# Fitting a minibinder to a phosphoribosyltransferase domain

A tyrosine in a target loop marks this binding site, with both loop and helix residues of the binder gathered around it. The target is a phosphoribosyltransferase domain-containing protein from a marine sediment metagenome, and its partner is a 90-residue minibinder.

Target sequence: MDNSQLSLKYDILIVRKIKLPFNTEAGFGSITTDGTVLINQPLLSQLDLSEQSIKDSIELTKTEINNRLKFYNKTRNLVNFYEQQIKKRSVFILDDGLASGFTMLAAINMIKKYKPEKIFIAVPTAPLRTVDLLTPEVDEIFCPNIREVLRFAVADAYLNWYDVPESEVLDIINNSTHYTKDS

Starting binder: MSEIERAAEEMRVNSRDNRRRARESGEPLDSGRDLELFIRALYLVMESEGDVDAIRSADSGERVVSVSYSDVEILRLLNKVLSEGERRRR

Backbone model:
Amino acid sequence: MDNSQLSLKYDILIVRKIKLPFNTEAGFGSITTDGTVLINQPLLSQLDLSEQSIKDSIELTKTEINNRLKFYNKTRNLVNFYEQQIKKRSVFILDDGLASGFTMLAAINMIKKYKPEKIFIAVPTAPLRTVDLLTPEVDEIFCPNIREVLRFAVADAYLNWYDVPESEVLDIINNSTHYTKDS
Amino acid sequence: MSEIERAAEEMRVNSRDNRRRARESGEPLDSGRDLELFIRALYLVMESEGDVDAIRSADSGERVVSVSYSDVEILRLLNKVLSEGERRRR
């Protein structure tokens, strides 16, 4: 056994909803960082969407994913990278909160492809129904603020909620020795 | 047991205890103090877990050119706590 220290690093996982063409607040699937598509088949089967409309929505969402990849300067072969990073290791998936949990489910399904040892969710806040939905999908959920409310929005769980420029994220990760920067 | 160790135990121990607290009350989070406690408690959990892969912070928002302050603060705190842990181990 060598004397090397355990050094934890983090990365950014990109998830976007595949939005309905006539209702941008609703979606019938999600696409993740490596292009993995998760379709809500029960919902999609209830909608009278043409094959072309479904295809167009997916392609629009892939464009969004590509734009986020450029924003984070991620241009290498992501599949090979994730196979090496995730396999047989424990993964912690973080967010500032969960609402419906569908985007987290999409993230979990992507991560499962790379055969991790364990998957954990860690969020400061989530509704009880979402914790219940996700519990069977992962090894453990860490969530100190579980809410039981009729309508949940992540913003409502915080005393002060406001937006900041996304360039602040770039400032943080560009100056971090813990951000996973692979050439 | 320190405040951070208690928070890690409560987060880790079971969703059953957290679910009971959710039914009784849910105070809003202070994005400064409560997020720091969350990240520090999470670090203890990660340290106790063996082969840990990189942490995956989700970019799942619908915002065009902005993010929430809480998203940024989580990343800032994560960098701070990881750096402190690394220095302590040297």

All structures and binding changes here are computed, not measured. Each variant modifies the incumbent, the best design so far. Substitutions are in the binder, and the residues they contact, such as that tyrosine, Y158, belong to the target.

## R23M + Y43D + R90M

R23 grazes E148, Y43 in helix 3 rests on L8, and R90 has no stable partner. Does this variant retain, exceed or fall short of the starting design's binding?

Prediction: It falls far short.

No reliable pose emerges. Putting a charge against hydrophobic L8 may be responsible, but the three effects cannot be separated.

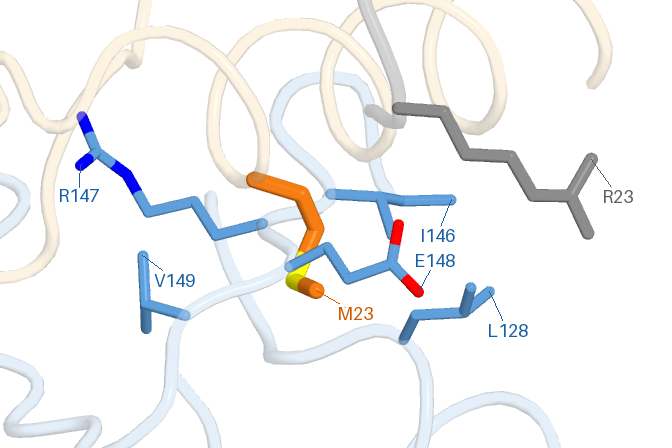
R23M laid onto the earlier pose, with the old side chain gray, the new one orange and target residues, including E148, blue. Dashes in these pictures mark polar contacts in a single prediction; the text goes by what most predictions agree on, which may be fewer bonds.

## S31L + S70I + L82N

Both serines touch Y158, S70 hydrogen-bonds to D96, and L82 lies against L8 and H178. Do these substitutions undermine the incumbent?

Prediction: Yes, severely.

N82 keeps its neighbours and bonds to the L8 backbone, but L31 and I70 make no lasting contact. Binder L35 also loses P124 and Y158, suggesting that this region accommodates extra bulk poorly.

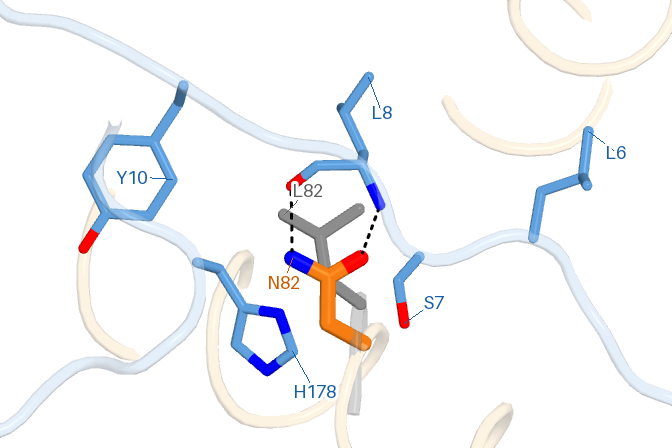
L82N beside target S7, L8 and H178.

## G26P

The loop residue G26 only brushes R147. Is binding enhanced by a proline here?

Prediction: Yes, it is enhanced.

P26 packs against N145 and makes a backbone hydrogen bond to R147. Its ring probably steadies the loop while adding contact surface. This variant becomes the incumbent.

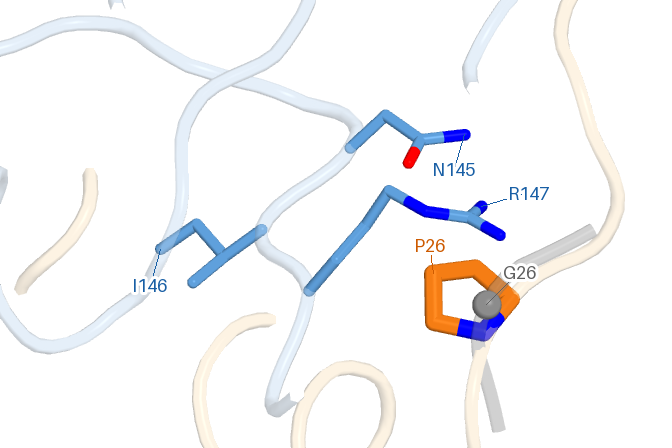
G26P near target N145, I146 and R147.

## S66R

S66, in strand 2, touches D163. If we introduce arginine, does binding go down?

Prediction: No, it holds steady.

R66 bonds to the D163 backbone and reaches V164, while binder D59 loses salt bridges to R16 and R68. The changes may cancel out, and the incumbent stays.

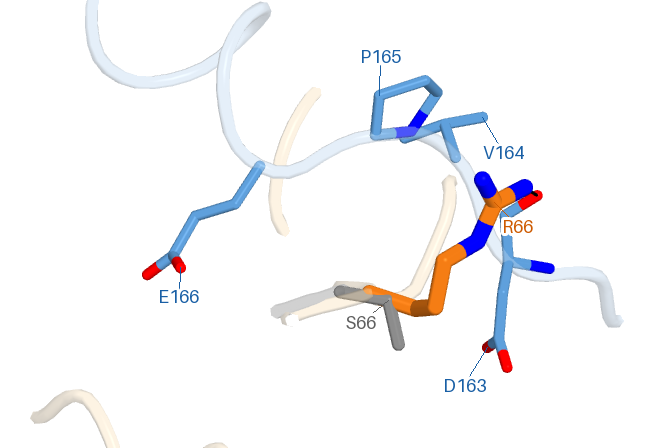
S66R alongside target D163 and V164.

## V13L + L42M + I55D

V13 nestles among V131, I141, C143 and I146, and L42 meets F92, L94 and A122. In this model, I55 in strand 1 contacts L13, I86, V91 and I111. Is it true that these substitutions would impair recognition?

Prediction: True, recognition would be greatly impaired.

The pose shifts. M42 still touches F92 and A122, but L13 disengages and D55 lands near the similarly charged E117. Lost hydrophobic packing and repulsion are both plausible causes.

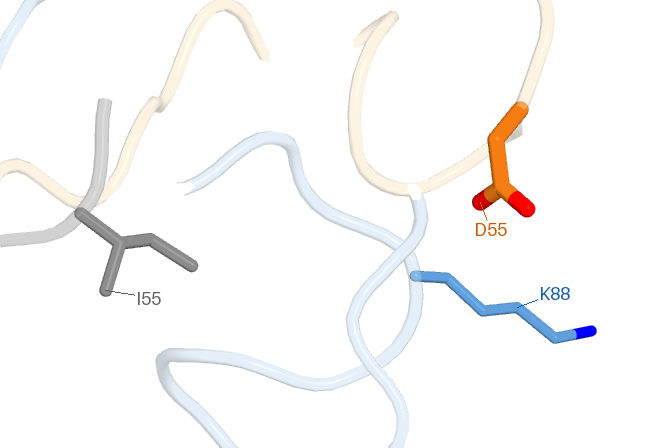
I55D near target K88, with the old binder laid onto the new pose.

## D53V

D53 leans on R89 and pairs its backbone with S90 and F92. Is valine expected to strengthen or weaken binding?

Prediction: Neither; binding stays about the same.

V53 keeps these contacts and adds V91. Backbone pairing needs no carboxylate, which may explain the tolerance. The substitution is not kept.

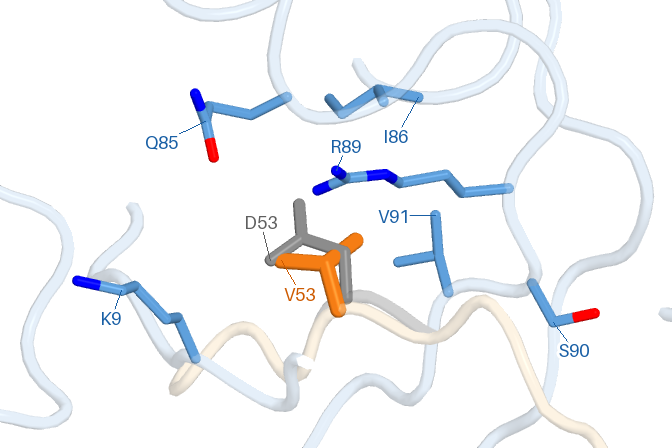
D53V beside target R89, S90 and V91.

## R56L + V64P + S66R

R56 pairs its backbone with D11 and L13, the V64 backbone bonds to R68, and S66 touches D163. Does this variant match, exceed or trail the incumbent's binding?

Prediction: It roughly matches it.

L56 packs among D11, L13, V91 and I111 and pairs with F92 and L94, although this strand's partners vary between models. P64 loses contact and R66 stays on D163. Gains may offset losses, and the incumbent remains.

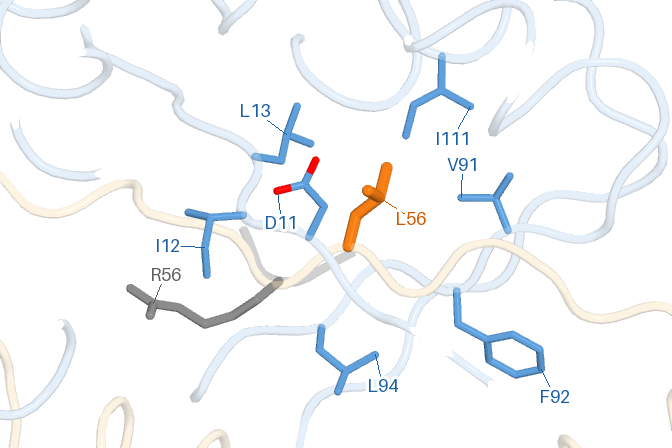
R56L among target D11, L13, V91 and I111.

## S57V + V65E + Y69E

S57, V65 and Y69 make backbone bonds with L94, E166 and Y162, respectively, and Y69 also rests on Y162 and V164. Does this combination undermine what the incumbent does well?

Prediction: No, it builds on it.

V57 packs against Y10 and pairs with D11 and L13, while both glutamates preserve their positions' contacts. Valine's preference for strands offers a possible explanation, though no substitution is tested alone. All three join G26P in the incumbent.

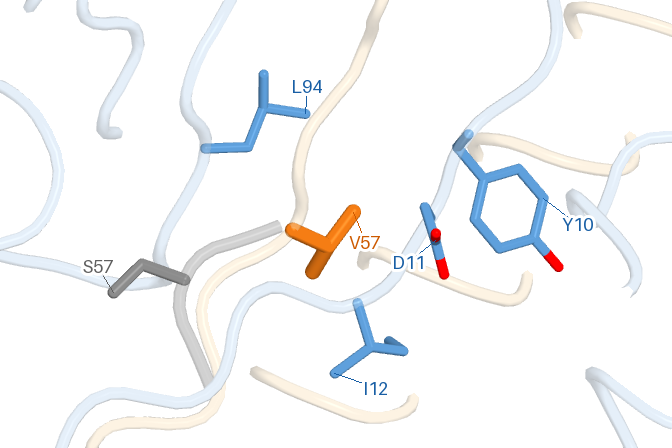
S57V near target Y10 and D11, with the old binder laid onto the new pose.

## L35E + D53S + N79Y

L35 sits against P124 and Y158, D53 forms a salt bridge with R89, and N79 hydrogen-bonds to Y10 and S176. Does this variant enhance binding?

Prediction: No, binding is diminished.

E35 loses P124, S53 gives up the salt bridge but bonds to the Q85 backbone, and Y79 exchanges hydrogen bonds for broader packing. Any could contribute, including the new charge on a hydrophobic patch.

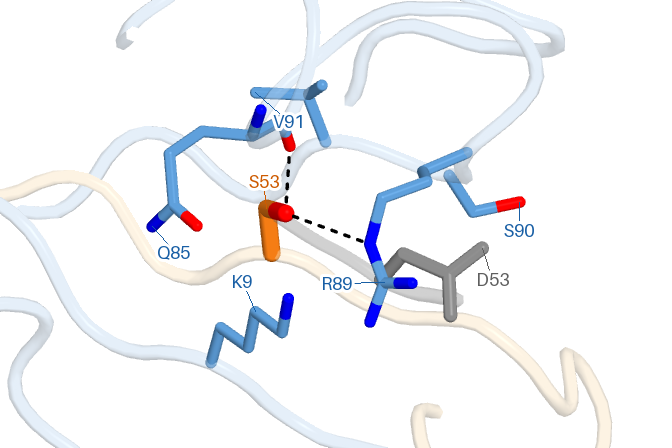
D53S near target Q85, R89 and S90.

## L35Y

L35 links helix 3 to P124 and Y158. If we put tyrosine there, does binding drop?

Prediction: Yes, it drops.

Y35 keeps both partners and even hydrogen-bonds to Y158, but binder P28 loses its hold on that residue. The larger ring may disturb the packing around it.

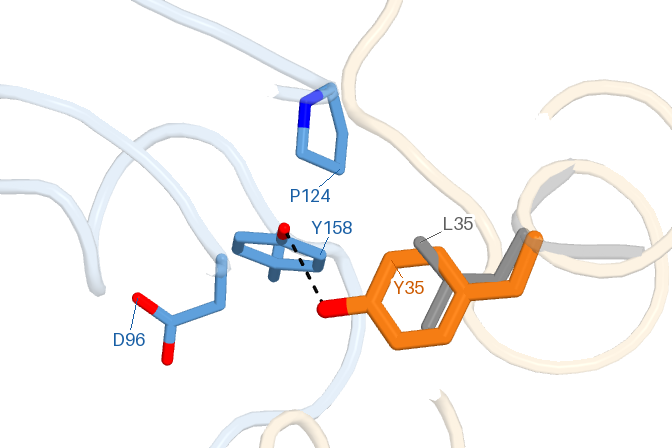
L35Y beside target P124 and Y158.

## V45L

V45, also in helix 3, touches F92 and F142. Is it true that leucine would impair recognition?

Prediction: Not true; recognition stays steady.

L45 keeps only F142. Other binder residues also cover F92, perhaps making that contact dispensable. The incumbent keeps valine.

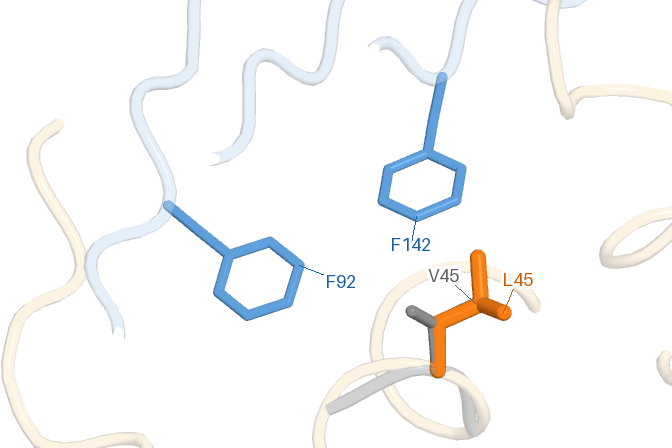
V45L with target F92 and F142.

## S66R on the updated incumbent

S66 now only skims the stretch from D163 to E166. Is arginine expected to strengthen or weaken binding in this setting?

Prediction: Neither; binding is about the same.

R66 bonds to the D163 backbone and lies along D163, V164 and P165. The extra contacts bring no evident benefit, so serine stays.

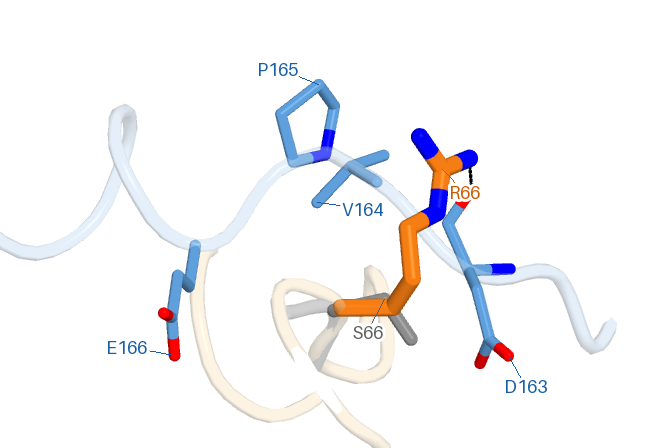
S66R along target D163, V164 and P165.

## N18M + L35Y + S70M

N18 bonds to the C143 backbone and touches I146, L35 meets P124 and Y158, and S70 bonds to D96. Does this variant retain, exceed or fall short of the incumbent's binding?

Prediction: It falls short.

M18 reaches L128 and V131, Y35 keeps its partners, and M70 reaches W161, but both hydrogen bonds disappear. Since L35Y is unfavourable alone, the methionines' share is uncertain.

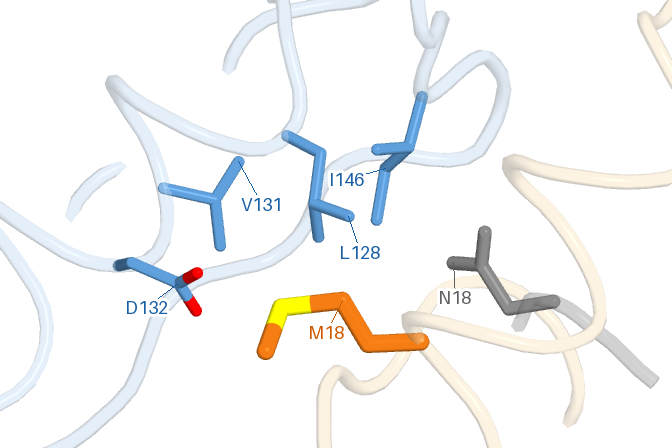
N18M near target L128, V131 and I146, with the old binder laid onto the new pose.

## M11E

M11, in helix 1, lies on F142 and P144 and pairs its backbone with C143. Does glutamate undermine the incumbent's binding?

Prediction: Yes, it undermines it.

E11 holds only P144, and nearby binder V13 loses V131 and C143. A carboxylate probably suits this nonpolar surface poorly, loosening the adjoining loop too.

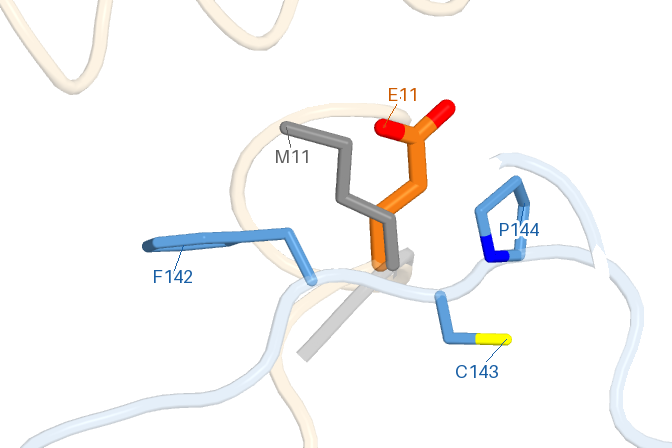
M11E against target F142, C143 and P144.

## S66T

S66 makes only glancing contact from D163 to E166. Is binding enhanced by threonine?

Prediction: No, it is essentially unaltered.

T66 settles against D163, but an added methyl group seems to matter little here. It is not carried forward.

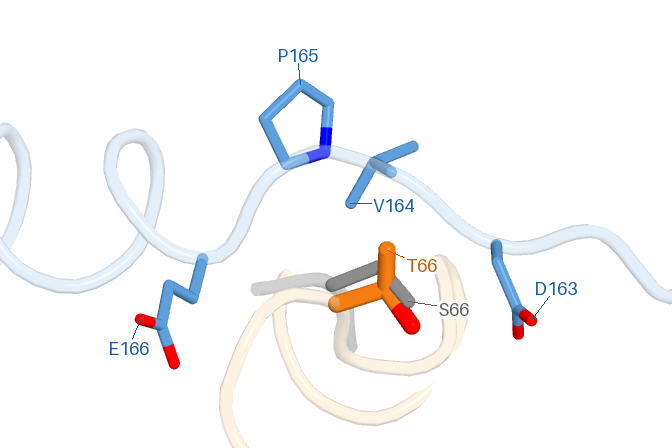
S66T beside target D163 through E166.

## The resulting design

The best design by prediction carries G26P + S57V + V65E + Y69E. It ranks above the start and has a confidently modelled interface.

Final binder: MSEIERAAEEMRVNSRDNRRRARESPEPLDSGRDLELFIRALYLVMESEGDVDAIRVADSGERVESVSESDVEILRLLNKVLSEGERRRR

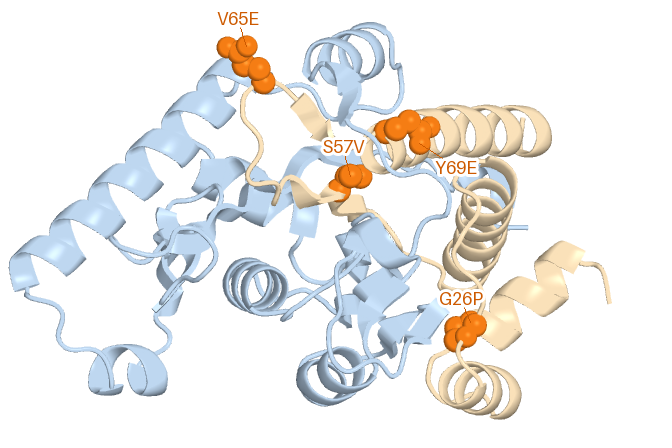
The final complex, with the target pale blue, the binder pale orange and the changed side chains as orange spheres.

## What this target wants

The predictions favour backbone pairing supported by fitted hydrophobic side chains. Binder strand 1 pairs with the target around D11 and F92, with nonpolar I55 and V57 against Y10. Binder M11 and V13 cover the patch around F142, while F38, L42 and M46 supply a hydrophobic helix face. Proline is favoured at binder position 26, and leucine at 35, against Y158.

The preferred design also keeps small polar side chains at binder positions 18, 70 and 79, bonding to C143, D96 and Y10, though these are only varied in combination. Binder positions 45, 53 and 66 tolerate some change without predicted gain.

The predictions argue against acidic residues at hydrophobic contacts, most directly at binder position 11 and more tentatively at 35, 43 and 55. They also disfavour extra bulk around target Y158, even when it brings a new hydrogen bond.